Nanobody substitutions against a Pseudoalteromonas MOSC domain protein

The target is a MOSC domain-containing protein from an unclassified Pseudoalteromonas, possibly one domain of it: MAVLCAIGFKHLKGGPIFEADKAKVTKAEGVNLGLPRKPSNRQVTILSLEQWLEACSALNITLPWFTRRANLLVSGIEFNAGHIGKVINIGDLQLLVTGETEPCYKMDWVHPGLSAALNCYFRAGVTCKVINNANIEVGNAMHITEQLSLF

The starting binder was a nanobody (VHH): QVQLVESGGGLVQAGGSLRLSCAASRRDIRILSTAWFRQAPGKEREFVAKIRTVFGTTTYGDSVKGRFTISRDNAEYLVYLQMDSLKPEDTAVYYCAAIRTASKSNDESKFAYWGQGTQVTVSS

Co-folded model of the target and the binder:
């Protein structure tokens, strides 16, 4: 079963990442704990714990999940191209999966080869757009559904 | 499926030291938080210490701060509780608990996996 493991946010662009156990997520601002993120295809980013650890294992290193600077860490799922266009559900929150996160070259400043290790198999996570306003909490169940309207 | 096993309990004189260990029945990379709780006879179970393994961040209950140290051996996936300057009030059954999130909460209801406990007795 997939689950929300951690929530990350920042107060400043390029600044340190902070963690919270709860967050409000809105269409207008994304994860509403620090620096707001206007609606876009990269409004909220989600990292799979398993895929993050695959990248670290490929380089024989150990790094904390917030090194990638994603908003949300989940476990119990590995992302792939088939998830693009689908809806990630975390508790009552719905997020449209818009694409694969492209790792910044600055990851190589953390460790040589890290950008390349992340730049395959969705190891850097997925990008999302917020569909509705909702509250989330670490431990919320997560699942993926189709983006189909109900009649 | 994950079972936790505590070891290192026993009898020790006040002022002494003891180190508890917590081992999982299998290595589980998804365990992100491991904590120790204790329960003295006739009392509610209380939080002792927690380590968030991905970050090494530790937190402590007020009654043990400065005397107890929680740590993790990343290579062996073992969690330790080093207990120094032990007092008779530290006498309790000590439980290891774990969860697959990095929650900051110390509430025992958040922990999914529990060991059977190990007895620590501190004589005066």
């Amino acid at each position: 079963m997939a689950v929300l493991c951690a929530i990350g946010f920042k107060h400043l662009k390029g600044g340190p990442i902070f963690e919270a156990d709860k967050a409000k997520v809105t269409k207008a601002e994304g994860v509403n704990l620090g620096l707001p993120r206007k609606p876009s295809n990269r409004q909220v980013t989600i990292l799979s714990l398993e895929q993050w650890l695959e990248a670290c294992s490929a380089l024989n290193i150990t790094l904390p999940w917030f090194t990638r600077r994603a908003n949300l860490l989940v476990s119990g799922i590995e992302f792939n191209a088939g998830h693009i266009g689908k809806v990630i559900n975390i508790g009552d929150l719905q997020l449209l999966v818009t694409g694969e996160t492209e790792p910044c070259y600055k990851m190589d400043w953390v460790h040589p080869g890290l950008s390349a290790a992340l730049n395959c198999y969705f190891r850097a996570g997925v990008t999302c757009k917020v569909i509705n306003n909702a509250n989330i909490e670490v431990g919320n169940a997560m699942h993926i559904t189709e983006q189909l309207s109900l009649f | 499926q994950v079972q936790l096993v505590e070891s290192g309990g026993g009898l020790v004189q006040a002022g002494g030291s003891l180190r508890l260990s917590c081992a999982a029945s299998r290595r589980d990379i998804r365990i992100l938080s491991t904590a120790w709780f204790r329960q003295a006879p006739g009392k509610e179970r209380e939080f002792v210490a927690k380590i968030r393994t991905v970050f090494g961040t530790t937190t402590y209950g007020d009654s043990v701060k400065g005397r107890f140290t929680i740590s993790r051996d990343n290579a062996e996936y073992l969690v330790y509780l080093q207990m120094d300057s032990l007092k008779p009030e530290d006498t309790a059954v000590y439980y290891c608990a774990a969860i697959r999130t990095a929650s900051k909460s110390n509430d025992e209801s958040k922990f999914a996996y529990w060991g059977q406990g190990t007895q620590v007795t501190v004589s005066s």

Residues are numbered sequentially along each chain, not by an antibody scheme. All structures and binding effects here come from prediction, and none was measured.

The site combined a hydrophobic patch, including the target's strand residue Cys5, helical Leu49, Leu53 and Trp65, and loop residue Pro64, with the acidic Glu19, Asp21, Glu50 and Glu137. The nanobody's CDR1 and CDR2 covered much of the patch and formed salt bridges to Glu50 and Glu19. CDR3 hydrogen-bonded to Cys5 and Asp21, and its Lys110 paired with Glu137. Each trial was made on, and compared with, the best design so far, called the template.

In the first trial, Ile29Tyr in CDR1 was predicted to destabilize the complex. Isoleucine had rested against the target's Leu53, a simple aliphatic pairing, whereas the tyrosine variant could not be placed reliably. A long ring with a polar tip may fit that helix surface poorly.

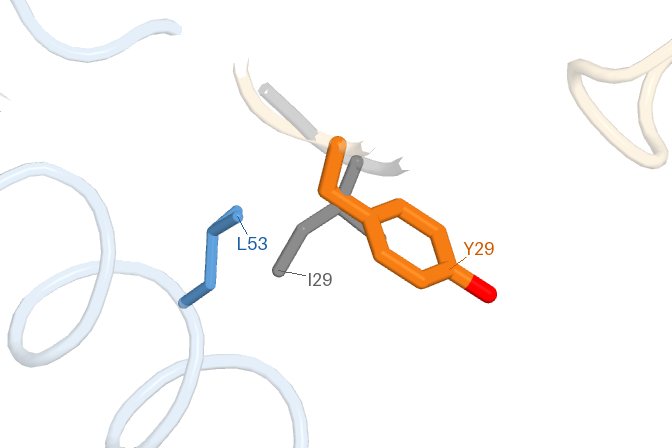
Ile29Tyr overlaid on the earlier design's pose, with the old side chain gray, the new one orange and the target's Leu53 blue. Only one of the repeated predictions is pictured each time, with dashes for its possible hydrogen bonds; the discussion ignores those that don't recur across predictions.

Arg30Pro, next door, lowered predicted affinity. The arginine had formed a salt bridge with the target's Glu50, and without it the binding mode became uncertain. Proline removes the charge and constrains the backbone, and either could have mattered.

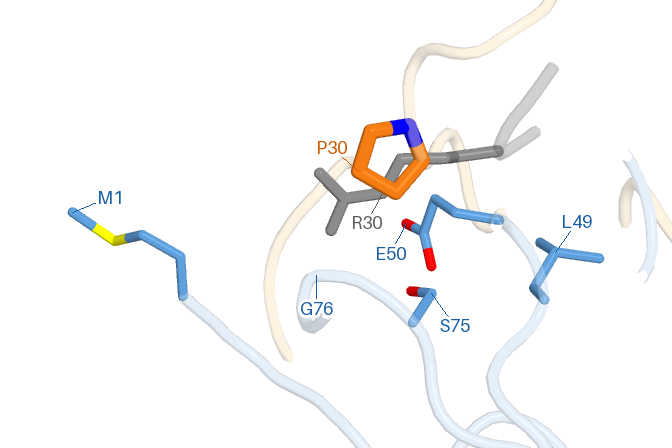
Arg30Pro with the target's Met1, Leu49, Glu50, Ser75 and Gly76.

With Arg52Leu in CDR2, the modelled interaction got weaker. Arg52 had paired with the target's Glu19, and no dependable pose emerged for the variant. Leucine has nothing to offer a carboxylate, so the missing salt bridge is a likely cause.

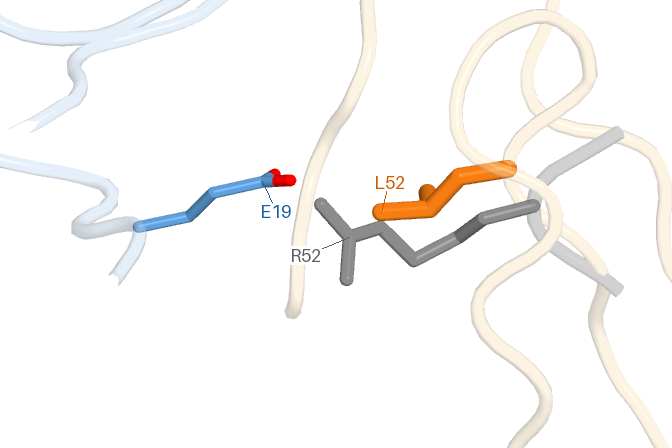
Arg52Leu beside the target's Glu19.

Phe55Val, also in CDR2, was computed to be unfavorable. The phenyl ring had lain against the target's Trp65 and Phe66, while the valine variant's position was left unresolved. Valine is hydrophobic too, but probably too short to cover an aromatic surface.

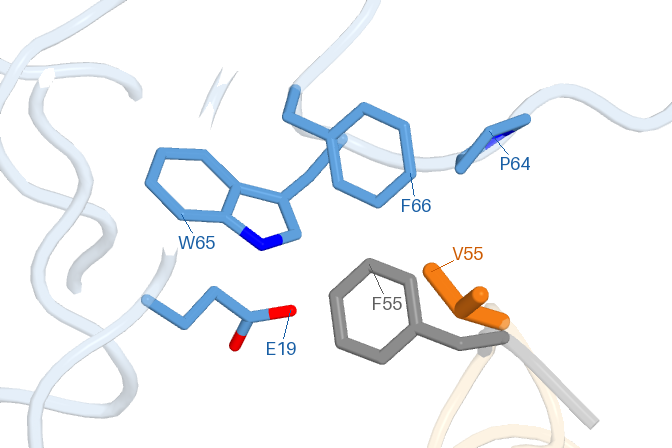
Phe55Val overlaid on the earlier pose, with the target's Glu19, Pro64, Trp65 and Phe66.

Val54Ile was predicted to stabilize the complex greatly, and became the template. In CDR2, valine had contacted the target's Pro64; isoleucine only grazed Leu49, Leu53 and Pro64. Over in CDR1, Arg30 gained a hydrogen bond and close contact with the target's Ser75. The light local contacts hardly explain so large an effect, and the extra methylene may have helped the whole nanobody settle differently.

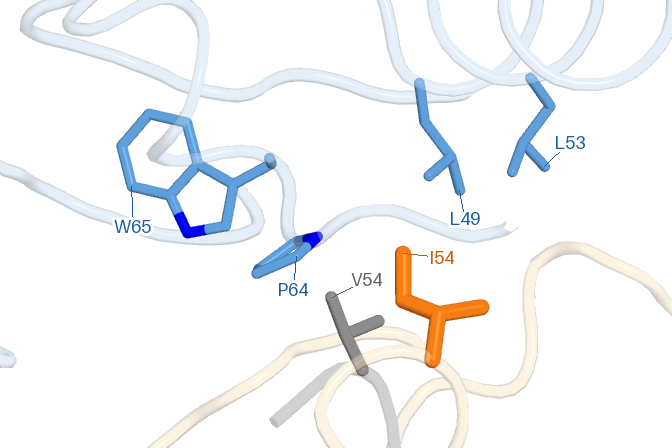
Val54Ile among the target's Leu49, Leu53, Pro64 and Trp65.

On the Ile54 template, Ser105Arg in CDR3 made predicted affinity much lower. Ser105 had hydrogen-bonded to the target's Asp21 through its backbone, and the variant had no trustworthy placement. Arginine near an aspartate looks attractive, but its bulk may have disturbed the loop shape that presented the backbone.

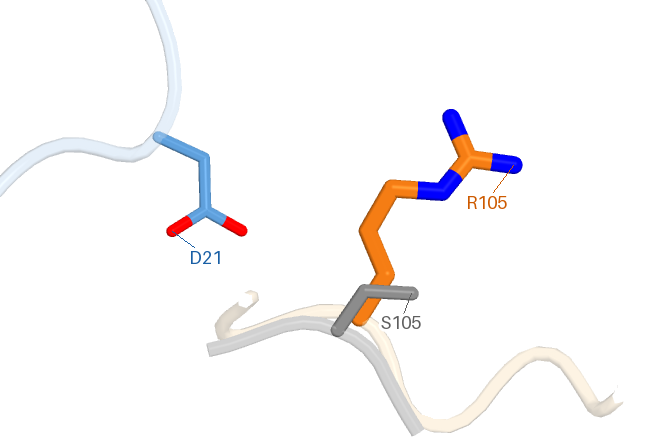
Ser105Arg overlaid on the earlier pose, next to the target's Asp21.

Ile29Pro was computed to be highly unfavorable. The isoleucine had been touching the target's Leu53, and with proline the complex was poorly defined. Taken with the tyrosine result, this suggests that CDR1 needs both the aliphatic shape and an ordinary backbone here.

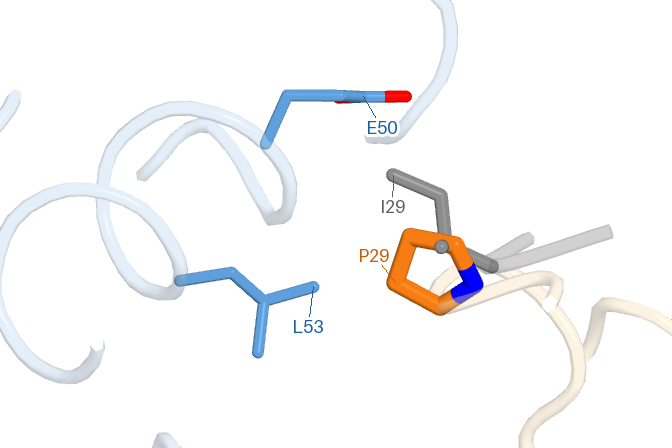
Ile29Pro near the target's Glu50 and Leu53.

The modelled interaction became far weaker with Leu32Ile. This CDR1 leucine had nestled against the target's Cys5 and Leu49, yet its isomer yielded no convincing pose. Since size and hydrophobicity are essentially the same, branching closer to the backbone probably spoiled the fit or the loop conformation.

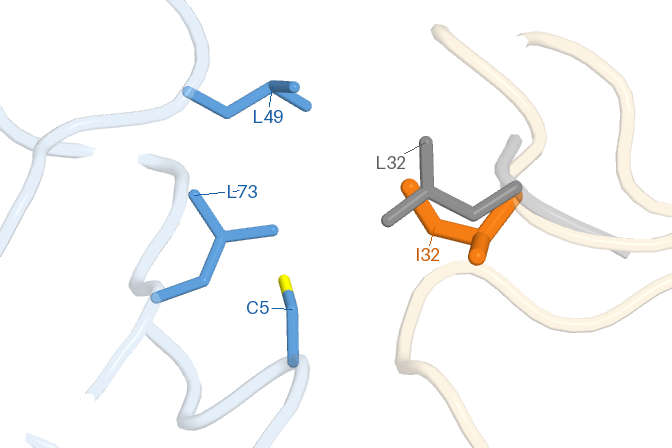
Leu32Ile overlaid on the earlier pose, with the target's Cys5, Leu49 and Leu73.

Thr101Asn in CDR3 left predicted affinity about unchanged and was not kept. Both side chains sat against the target's Cys5 and Val138. The position apparently accepts a compact polar residue without needing threonine's particular shape.

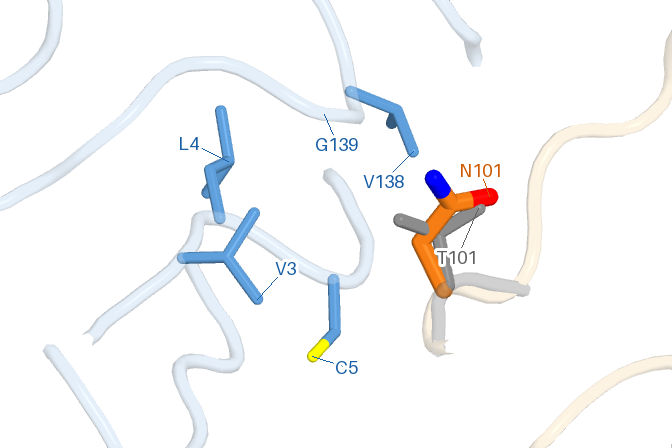
Thr101Asn with the target's Val3, Leu4, Cys5, Val138 and Gly139.

Lys104Leu raised predicted affinity and was carried forward. In the template, this CDR3 lysine had lain along the target's Glu19 and Asp21 and hydrogen-bonded to the Glu19 backbone. Leucine gave up that bond, retained both packing contacts and its own backbone bond to Asp21, and added Ala20. The lysine had made no salt bridge despite its acidic neighbors, so covering the nonpolar parts of this stretch was probably worth more than charge.

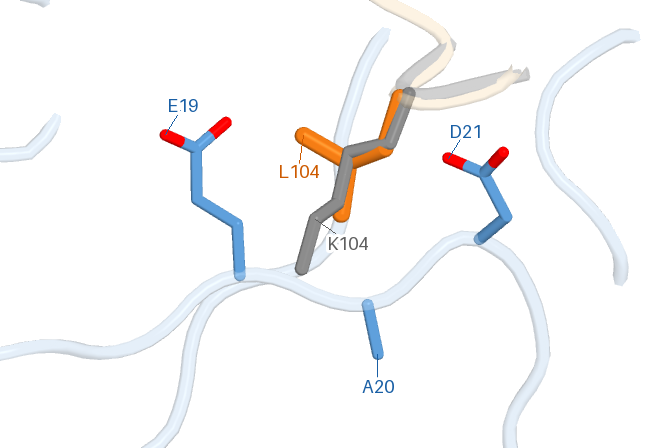
Lys104Leu against the target's Glu19, Ala20 and Asp21.

With Ile54 and Leu104 in place, Phe55Ile was predicted to destabilize the complex severely. Phenylalanine had contacted the target's Trp65, whereas isoleucine met Pro64 instead, and the binder's Arg30 lost its hydrogen bond to the Ser75 backbone. As with valine, a branched aliphatic group seemed a poor replacement for the ring.

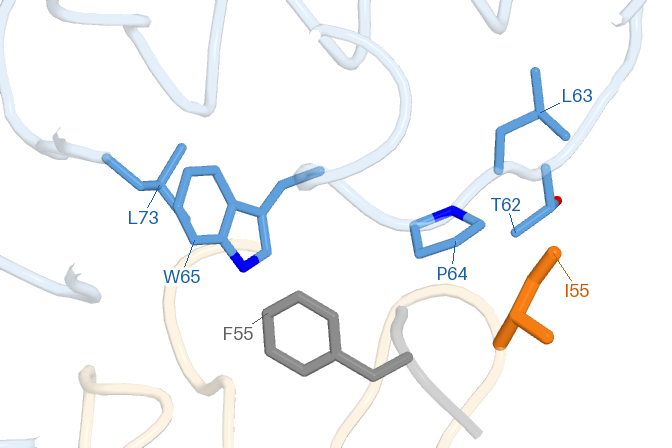
Phe55Ile with the target's Thr62, Leu63, Pro64, Trp65 and Leu73.

For Arg52Tyr, predicted affinity was far lower. The salt bridge to the target's Glu19 gave way to an uncertain binding mode. Tyrosine can donate a hydrogen bond, but like leucine it is uncharged, which points to a need for arginine's charge and reach.

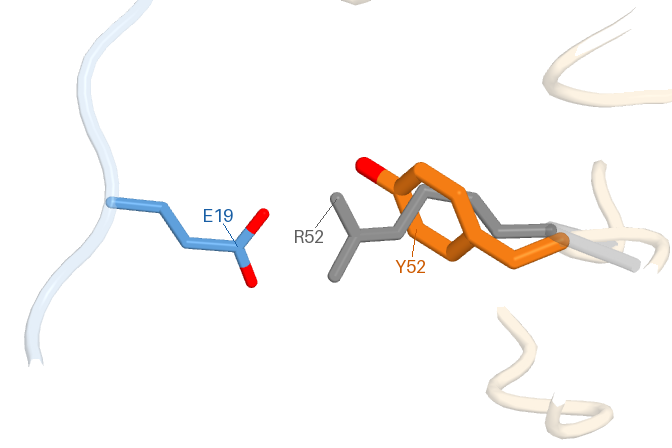
Arg52Tyr overlaid on the earlier pose, beside the target's Glu19.

Leu104Phe made the modelled interaction much weaker. Phenylalanine kept leucine's contacts with the target's Glu19, Ala20 and Asp21, including the backbone hydrogen bond, so the local contacts did not explain the drop. However, the binder's Arg30 lost its hydrogen bonds to Ser75, hinting that the larger ring shifted the nanobody.

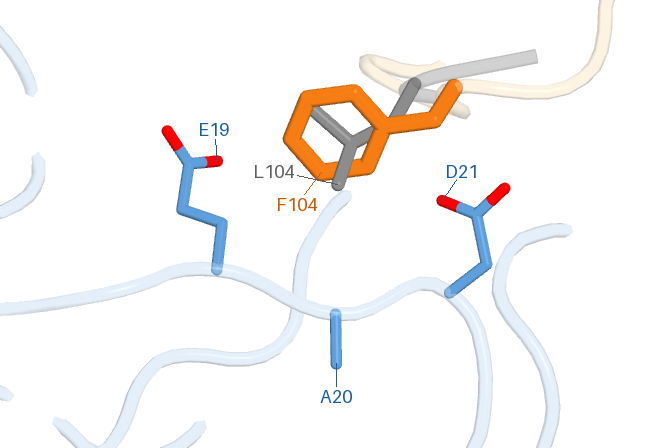
Leu104Phe alongside the target's Glu19, Ala20 and Asp21.

Ser103Tyr was computed to be strongly unfavorable. This CDR3 serine had hydrogen-bonded to the target's Asp21, and the variant could not be positioned with confidence. Tyrosine also has a hydroxyl, but holds it much farther out, probably too far for the same bond.

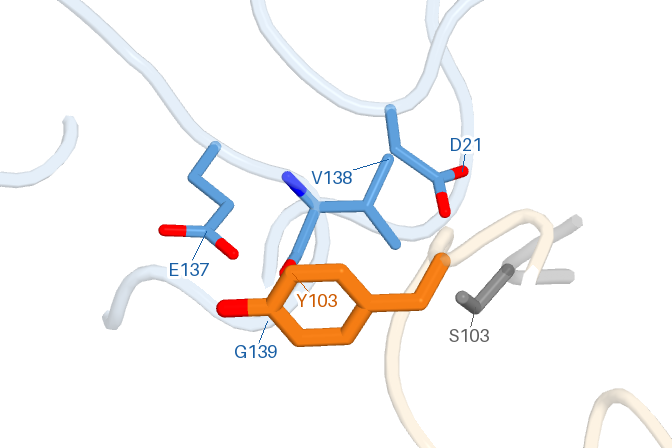
Ser103Tyr overlaid on the earlier pose, with the target's Asp21, Glu137, Val138 and Gly139.

Predicted affinity fell sharply with Ala102Trp in CDR3. The main-chain hydrogen bond to the target's Cys5 survived, and the indole added contacts with Trp65 and Leu73. Meanwhile the binder's Ile29 left Leu53, Phe55 left Trp65, and Arg30 lost its bond to the Ser75 backbone. The new bulk seems to have won its contacts by displacing the other loops.

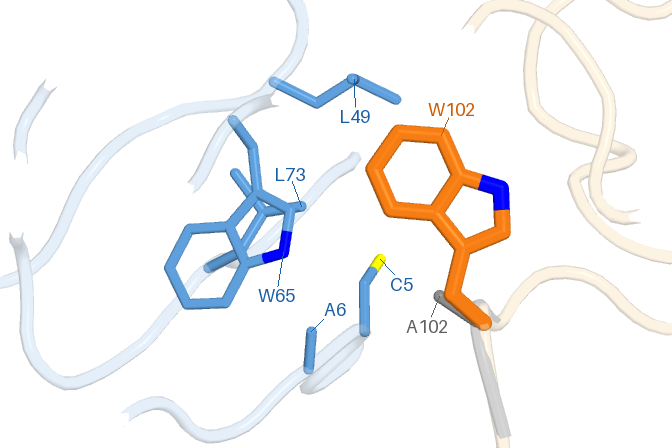
Ala102Trp among the target's Cys5, Ala6, Leu49, Trp65 and Leu73.

Phe55Trp was predicted to stabilize the complex, and joined Ile54 and Leu104 in the template. Where phenylalanine had contacted the target's Trp65, tryptophan spread across Pro64, Trp65 and Leu73 and hydrogen-bonded to the Leu63 backbone. A broad ring with an NH donor suits a hydrophobic surface edged by exposed main chain. From CDR2, an indole could apparently reach this patch without the disruption seen from position 102.

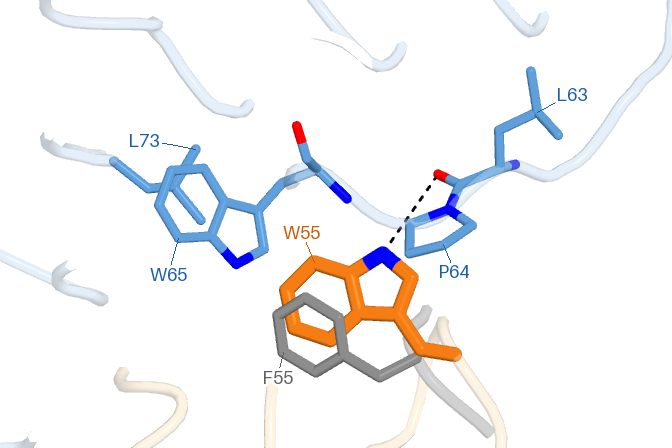
Phe55Trp with the target's Leu63, Pro64, Trp65 and Leu73.

On that template, Thr101Trp was computed to be very unfavorable. Tryptophan kept threonine's contacts with the target's Cys5 and Val138 and added Gly139, while the binder's Ile54 gained contact with Leu49. But Arg30 lost hydrogen bonds to Ser75 and the Met1 backbone, along with its contact with Gly76. Given that asparagine was tolerated, size was the likely problem.

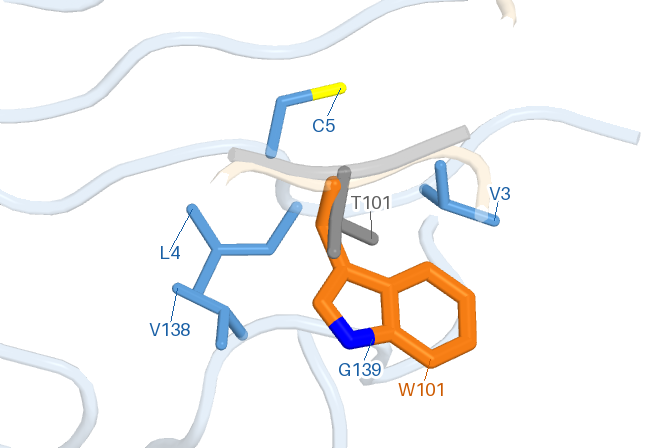
Thr101Trp near the target's Val3, Leu4, Cys5, Val138 and Gly139.

Leu104Phe, now tried alongside Trp55, weakened the modelled interaction, though less than before, and was not kept. The ring still met the target's Glu19 and Asp21, and the backbone hydrogen bond held, but leucine's contact with Ala20 was gone. In both backgrounds, leucine seemed the better shape for this strand.

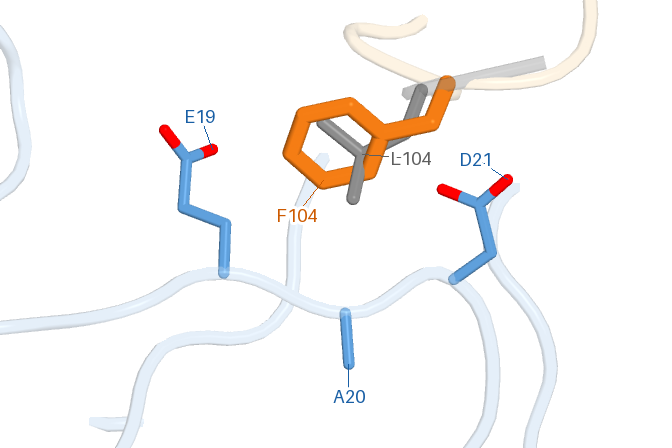
Leu104Phe in the Trp55 background, with the target's Glu19, Ala20 and Asp21.

The best design overall was Val54Ile + Phe55Trp + Lys104Leu, with a confidently modelled interface and far higher predicted affinity than the start: QVQLVESGGGLVQAGGSLRLSCAASRRDIRILSTAWFRQAPGKEREFVAKIRTIWGTTTYGDSVKGRFTISRDNAEYLVYLQMDSLKPEDTAVYYCAAIRTASLSNDESKFAYWGQGTQVTVSS

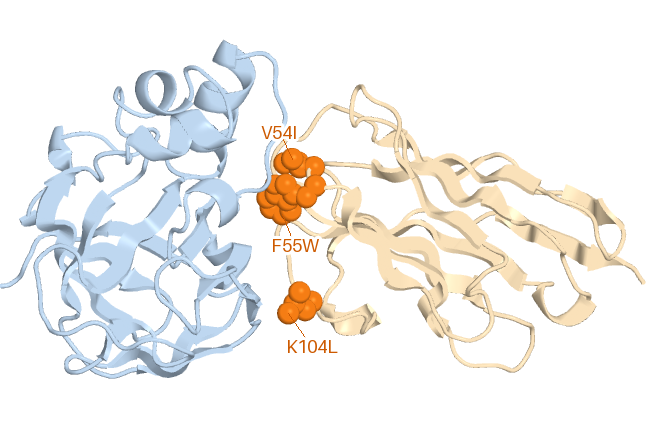
The whole final complex, with the target pale blue, the binder pale orange and the side chains that differ from the start as orange spheres.

For this target, the predictions favor closely fitted hydrophobic side chains over the patch: the binder's Ile29 and Ile54 against Leu53, Leu32 against Cys5 and Leu49, and a large aromatic at 55, best as tryptophan, across Pro64, Trp65 and Leu73. Leucine is preferred at 104, along the target's Glu19 to Asp21.

They also favor keeping the polar anchors. The binder's Arg52 pairs with Glu19, and its Lys110 with Glu137, although Lys110 was never varied. Arg30, initially paired with the target's Glu50, ended up hydrogen-bonded to Met1 and Ser75, and losing its bonds to Ser75 repeatedly accompanied large predicted losses. CDR3 does best with compact residues: threonine or asparagine at 101, alanine at 102 with its backbone bonded to Cys5, and serines at 103 and 105, where the former's side chain and the latter's backbone engage Asp21.

The predictions argue against bulky residues at those compact CDR3 positions, phenylalanine at 104, proline at 29 or 30, tyrosine at 29, and neutral replacements for Arg52. They also disfavor valine or isoleucine at 55 and isoleucine at 32. Added contacts were no computed advantage when they came at the expense of the other loops' hold on the target.